Engineer: The target is the head-tail adaptor protein: MARKSGAGGLRQRMLFQAKGMGPDEYGNPIPSDVFATVFEDYAELVPRLGGESVMASRLQGIQPYTARVRSSPNTRQVTTAWRLVDARNDKRVFNIKAISDPDQKNQYLEMLIVDGEPS

The starting minibinder is: SAELQRKIDRYERRLLKEDEALMRLYAELDAAEEAAAAGPEGEPTPEDKAEEARLLEKIARAIERLKRLNREMAEEVRRHQ

Computed backbone of the complex, before any changes:
């Protein structure tokens, strides 16, 4: 169940990271295996509890969250190949499993993210 | 299965409490950074930096508790497979 947002919601600063491009031995850009921060923004994170899909995550030792972010040119470029990292603790890394526009009004995006899964 | 569900419920309650505590720590850190930015120099004082470091340490410990809870729950689920 999503967190009620009545009191302004608690938010976390998150680094939105994607694998960038790096030069090969000839200077040509090729995909990097290293994530780099593309932008930073606030997200409201709510732990997902209960249900069959949450149980599957528990077998893998991970905790799923719903991250709610404002829709913007920055956040709209995010895909499930990106990851989120806590800006205040770089050991807290989240893999992105799904992205949706829950009300279809292009105001917010919801991202299903998981903590603890190796990337 | 009923025994496993009861254990999962206990872990989830602990997870929610730790998540709420972590969120409060982030709110405290945001407020501390805002107060430091609003100071006469617009830069953190040594006292501001000490407070921010204290909160960051508390946040790190809270995150480690969350990770421990996740590991404990995963072990419990695997034990019932």

Analyst: All structures, and all gains or losses in binding, are computed rather than measured.

Engineer: Binder Ala60 only grazes target Asn89. Can you tell me if A60L makes this a weaker binder?

Analyst: Yes, it is predicted to be far weaker, so the starting design remains the reference, our best so far. No reliable bound structure emerges. Perhaps leucine needs more room than this spot offers.

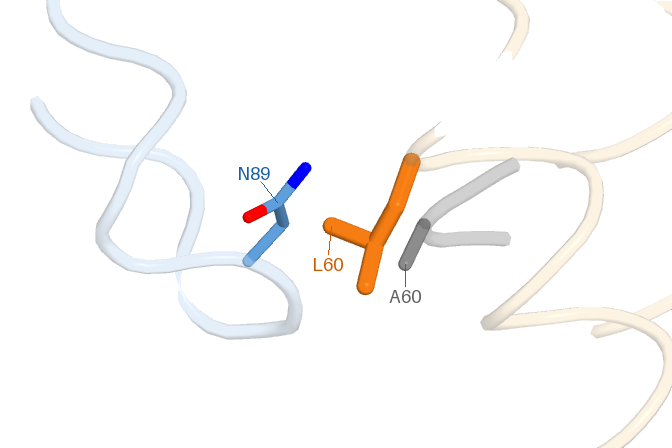
A60L is shown near target Asn89, with the old side chain gray, the new one orange and target residues blue. These views use one predicted model apiece and draw its polar contacts as dashes; the discussion ignores those that don't recur across predictions.

Engineer: Binder Leu16 rests against target Leu49. What happens to binding in the L16E mutant?

Analyst: It likely drops sharply. The mutant has no convincing placement, plausibly because a charged glutamate is a poor partner for a hydrophobic leucine.

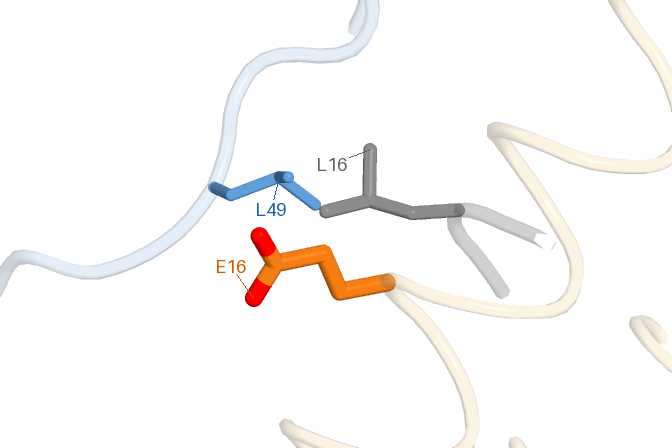
L16E is shown with target Leu49.

Engineer: Binder Asn70 brushes target Gly61 and Gln63. Suppose N70D were present. Would this become a poorer binder?

Analyst: Yes, a much poorer one in the prediction, with no dependable pose. Aspartate has nearly the same shape, which points to the new charge or the lost hydrogen-bond donor.

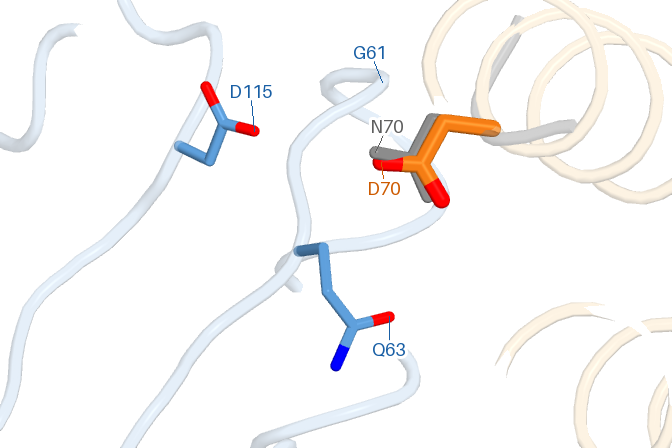
N70D is overlaid on the reference pose beside target Gly61, Gln63 and Asp115.

Engineer: Binder Leu29 lies against target Arg88, and binder Leu66 just reaches target Arg92. What is the expected outcome of L29M with L66K?

Analyst: Binding is likely badly impaired, and the arrangement is uncertain. Lysine beside an arginine could cause repulsion, but the two mutations aren't separated here.

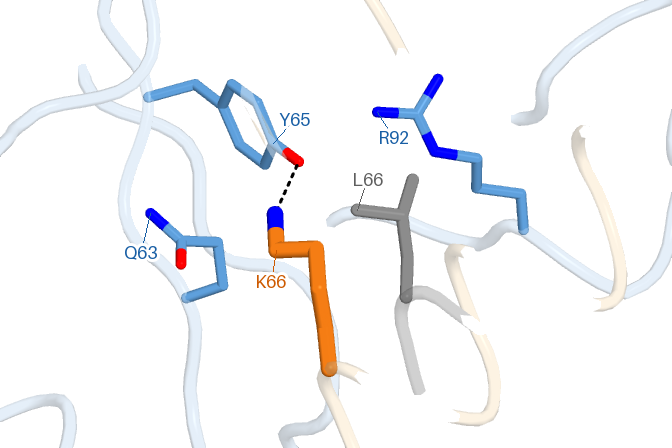
L66K is shown with target Gln63, Tyr65 and Arg92.

Engineer: Binder Glu12 touches target Leu49, hydrogen-bonds to the target's Gly50 backbone and forms a salt bridge with its Arg58. Binder Glu33 pairs with target Arg13 and Arg88. Is E12N with E33K predicted to be an improvement?

Analyst: No, a large predicted step backward, without a trustworthy complex. Removing two acidic partners of target arginines, and making one positive, probably spoils the charge match.

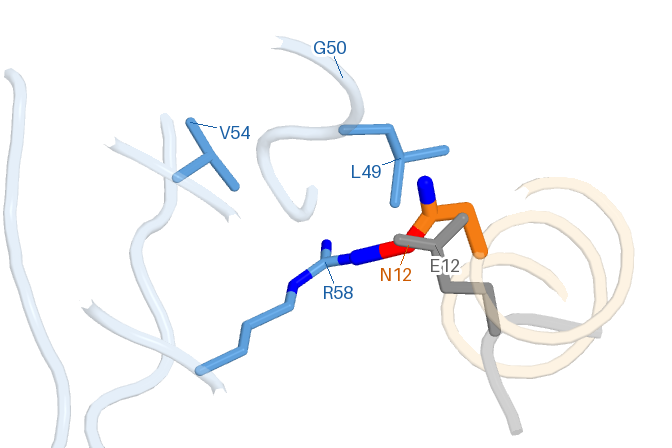
E12N is shown with target Leu49, Gly50, Val54 and Arg58.

Engineer: Binder Leu22 makes only slight contact with target Arg92. I need a binder at least as good as the reference. Does L22W clear that bar?

Analyst: Yes, it is predicted to surpass it, and becomes the reference. The tryptophan lies against target Gln12, Tyr65 and Arg92, apparently filling space leucine leaves open. The binder also shifts: its Asp19 gains a hydrogen bond to target Tyr65, while its Glu12 loses the salt bridge to target Arg58.

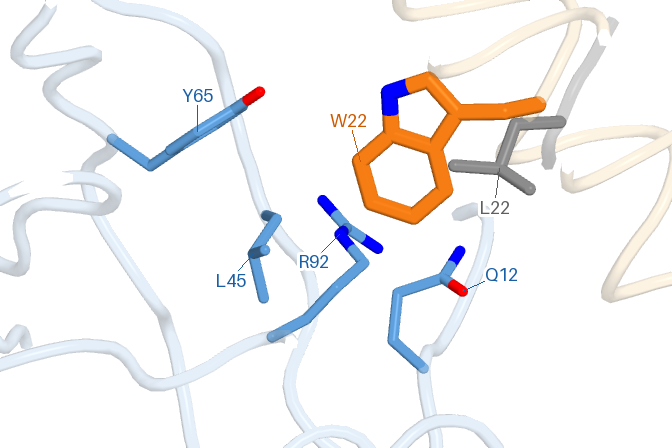
L22W is shown with target Gln12, Leu45, Tyr65 and Arg92.

Engineer: Besides that hydrogen bond, binder Asp19 contacts target Pro47 and Tyr65. Binder Met23 sits against target Leu10, Leu45 and Tyr65. Do D19H and M23N together weaken binding?

Analyst: Yes, predicted binding is much weaker, with no clear docking position. Losing aspartate's hydrogen bond or methionine's hydrophobic packing could be responsible.

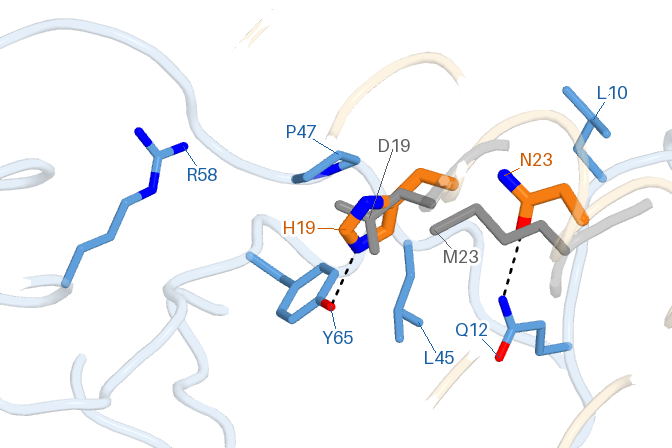
D19H and M23N are shown with target Leu10, Gln12, Leu45, Pro47, Arg58 and Tyr65.

Engineer: Binder Arg24 skims target Leu10, and binder Ala74 meets target Leu59. What happens with R24F plus A74L?

Analyst: Binding likely falls a long way. The phenylalanine finds no lasting contact, while the leucine touches target Leu59 and Gln60, and binder Asn70 settles against target Gly61. These contacts don't explain the loss.

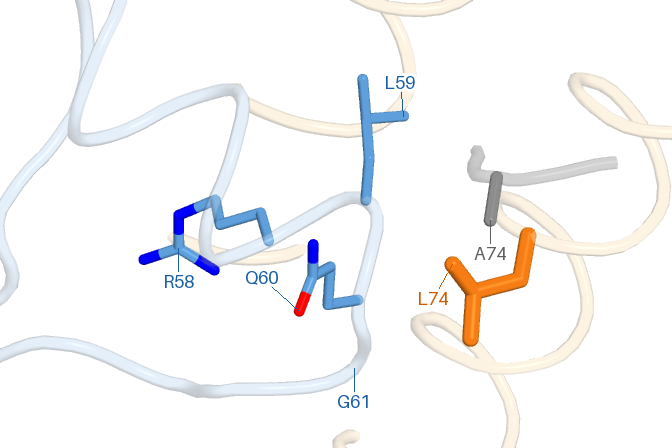
A74L is shown with target Arg58, Leu59, Gln60 and Gly61.

Engineer: Suppose M23N came alone, replacing the methionine that touches target Leu10, Leu45 and Tyr65. Would the binder be poorer?

Analyst: Yes, it is expected to be far poorer, and it can't be placed reliably. In this reference, a short polar side chain seems unable to replace methionine across that largely hydrophobic patch.

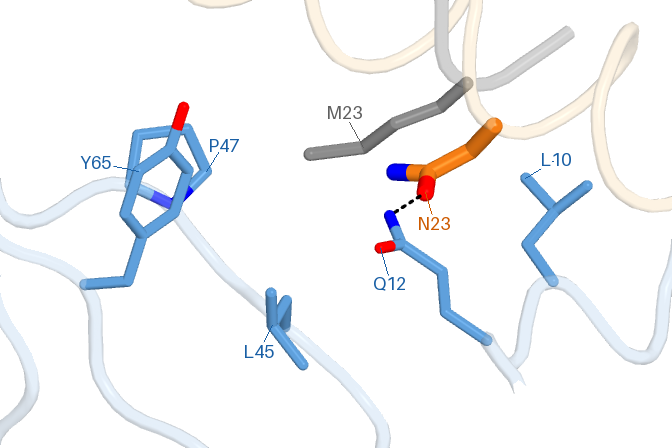
M23N is shown with target Leu10, Gln12, Leu45, Pro47 and Tyr65.

Engineer: Binder Glu12 now touches target Met55 and still bonds to the target's Gly50 backbone. Binder Ile63 leans on target Arg92. Give me the expected outcome of E12Y with I63H.

Analyst: Likely severely impaired relative to the reference, with no credible pose. Either ring might fit poorly, but the pair doesn't reveal which matters.

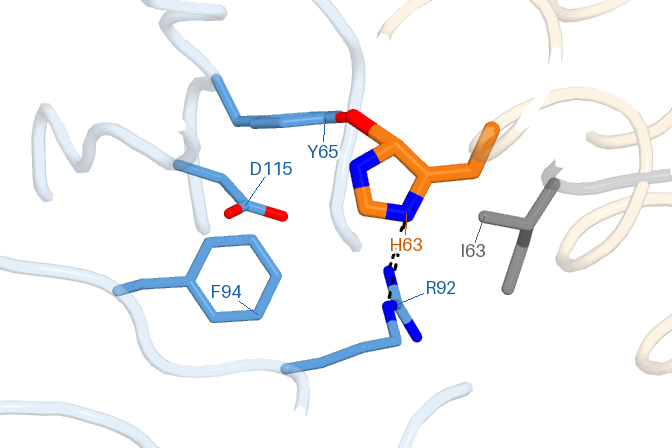
I63H is shown with target Tyr65, Arg92, Phe94 and Asp115.

Engineer: Binder Asp19 contacts target Pro47 and bonds to target Tyr65, while binder Asn70 lightly touches target Arg58 and Gln63. Is D19H with N70P predicted to improve on the reference?

Analyst: Yes, it is a predicted improvement, and both mutations carry forward. The histidine hydrogen-bonds to the target's Leu45 backbone and nestles against its Leu45, Pro47 and Tyr65. The proline meets target Gly61, Ile62 and Gln63. The pose shifts, letting binder Tyr11 touch target Arg58 and bond to target Gln63. Proline usually strains a helix, yet this pair seems to seat the binder better. Neither mutation can take sole credit.

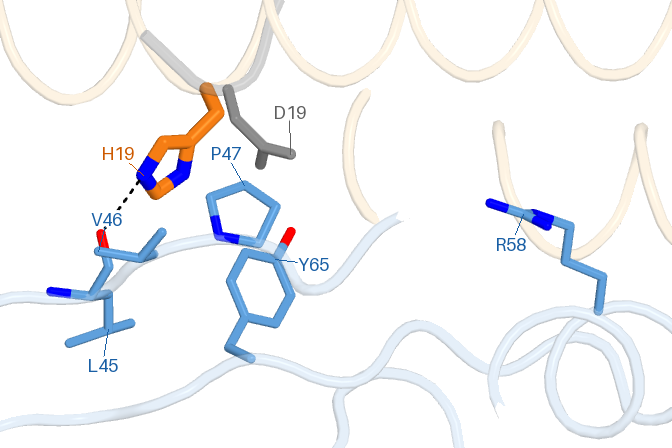
D19H is shown with target Leu45, Val46, Pro47, Arg58 and Tyr65.

Engineer: Binder Lys67 hydrogen-bonds to the backbone of target Lys91. Does K67E at least match the reference?

Analyst: No, it is predicted to fall far short. Glutamate only grazes target Lys91 and Arg92, and binder Arg78 loses its bond to the target's Leu59 backbone. Despite the positive neighbours, what probably matters is donating a hydrogen bond, which glutamate cannot do.

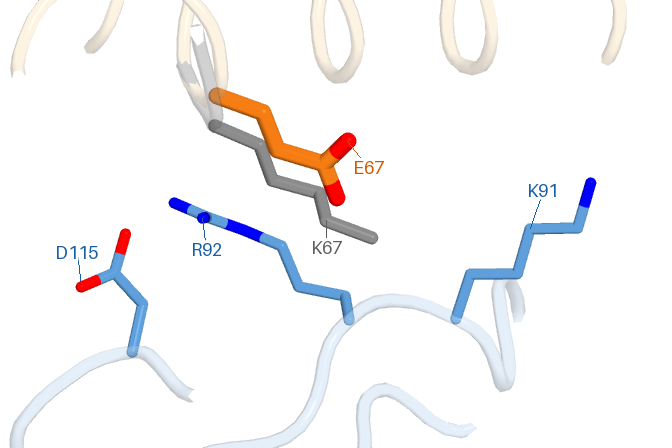
K67E is shown with target Lys91, Arg92 and Asp115.

Engineer: Binder Tyr26 sits against target Gln12, Asp86 and Arg88, hydrogen-bonding to the aspartate. Does Y26F make a weaker binder?

Analyst: Yes, far weaker by prediction, with no well-defined complex. Only the hydroxyl is removed, which suggests its bond to target Asp86 is an anchor.

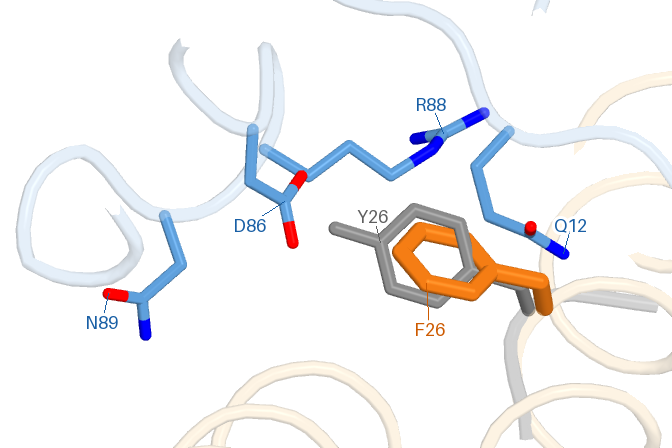
Y26F is overlaid on the reference pose beside target Gln12, Asp86, Arg88 and Asn89.

Engineer: Binder Met23 now touches only target Leu10, and binder Val77 meets target Leu59. What happens with M23N plus V77I?

Analyst: Binding likely goes up, and this becomes the reference. Asparagine keeps the contact with target Leu10 and hydrogen-bonds to target Gln12. Isoleucine reaches target Arg58 as well as Leu59, and binder Trp22 gains a bond to target Asp86. M23N may cost less now that methionine has less packing to lose, though its effect isn't separated from that of V77I.

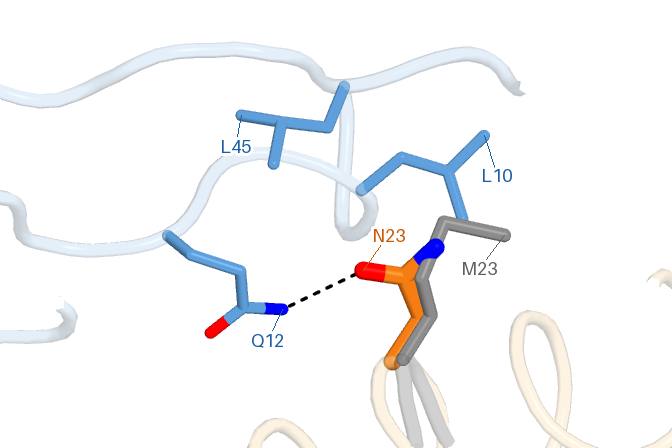
M23N is shown with target Leu10, Gln12 and Leu45.

Engineer: Binder Ile63 contacts target Asn89 and Arg92, and binder Leu66 shares that arginine. Would I63S with L66S give a poorer binder?

Analyst: No, it is modelled as about equally good, and the reference stays. Binder Ser63 hydrogen-bonds to target Asn89 and Arg92, while binder Ser66 hardly reaches the target. The new polar bonds may offset lost packing.

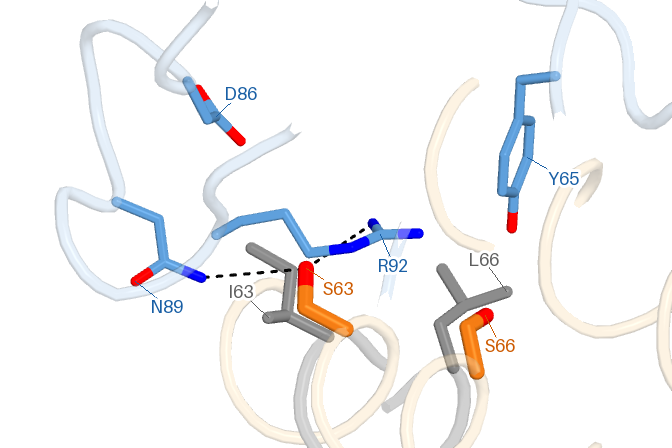
I63S and L66S are shown with target Tyr65, Asp86, Asn89 and Arg92.

Engineer: Binder His19 bonds to the target's Leu45 backbone and touches its Leu45, Pro47 and Tyr65. What is expected of H19L?

Analyst: Binding is likely greatly impaired. Leucine still touches target Pro47 and Tyr65 but loses target Leu45, including the hydrogen bond. Hydrophobic contact alone seems insufficient here.

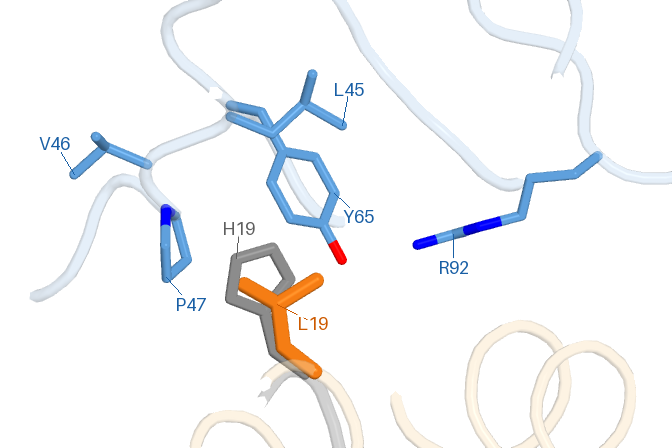
H19L is shown with target Leu45, Val46, Pro47, Tyr65 and Arg92.

Engineer: Binder Pro70 fits against target Gly61, Ile62 and Gln63. Is P70L predicted to be an improvement?

Analyst: No, a big step backward in the prediction. Leucine keeps only target Gln63. Despite some gains elsewhere, binder Tyr11 loses target Arg58 and Gln63, and binder His19 loses its backbone bond. Proline's compact ring may permit a seating that leucine disturbs.

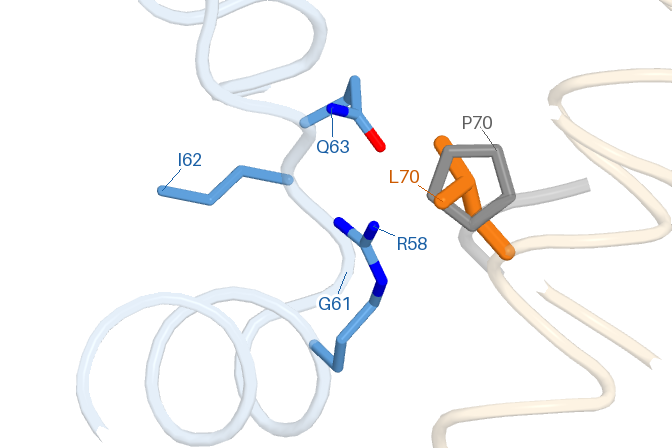
P70L is shown with target Arg58, Gly61, Ile62 and Gln63.

Engineer: Binder Ile8 touches target Met55, while binder Tyr11 lies on target Arg58 and bonds to target Gln63. Is I8E with Y11H at least as good as the reference?

Analyst: Yes, it is predicted to roughly match it, though it isn't carried forward. Glutamate only brushes target Met55 and Arg58. Histidine keeps the arginine contact without the hydrogen bond, and binder Met73 now meets that arginine too. The lost contacts seem dispensable or compensated.

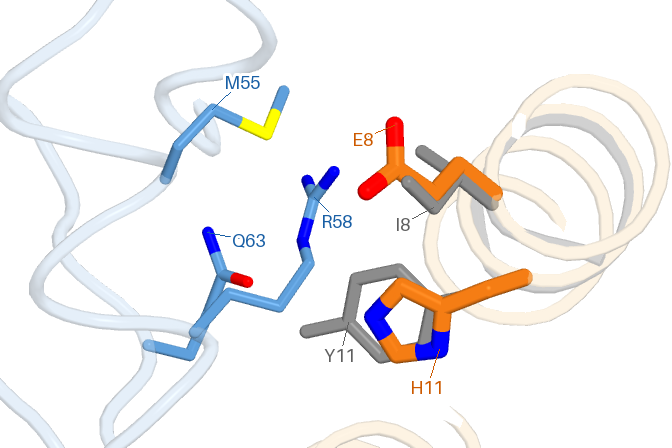
I8E and Y11H are shown with target Met55, Arg58 and Gln63.

Engineer: Which design is best overall?

Analyst: The one carrying D19H, L22W, M23N, N70P and V77I, predicted to bind far better than the start and with a confidently modelled interface: SAELQRKIDRYERRLLKEHEAWNRLYAELDAAEEAAAAGPEGEPTPEDKAEEARLLEKIARAIERLKRLPREMAEEIRRHQ

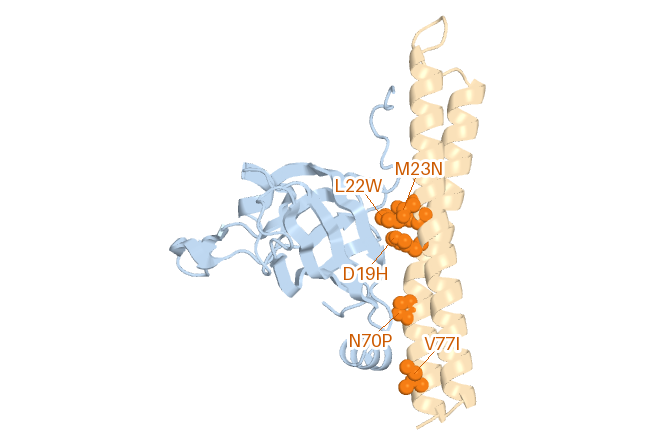
The final complex is shown with the target pale blue, the binder pale orange and side chains that differ from the start as orange spheres.

Engineer: What does this target want from a binder?

Analyst: On the binder's first helix, the predictions favor rings that both pack and hydrogen-bond: His19 at the target's Leu45 backbone, and Trp22 and Tyr26 at target Gln12 and Asp86. They also favor hydrophobic Leu16 against target Leu49 and, on evidence from paired mutations, acidic residues at binder positions 12 and 33 facing target arginines.

On the second helix, they favor compact Pro70 against the target's Gly61 to Gln63 stretch, and Lys67 donating to the target's Lys91 backbone. Binder Asn23 is favored in context, alongside Ile77 once His19 and Pro70 are present. Binder positions 8, 11, 63 and 66 tolerate certain polar replacements.

They argue against acids at binder positions 16, 67 and 70, leucine at 19, 60 and 70, and removing the hydroxyl of binder Tyr26.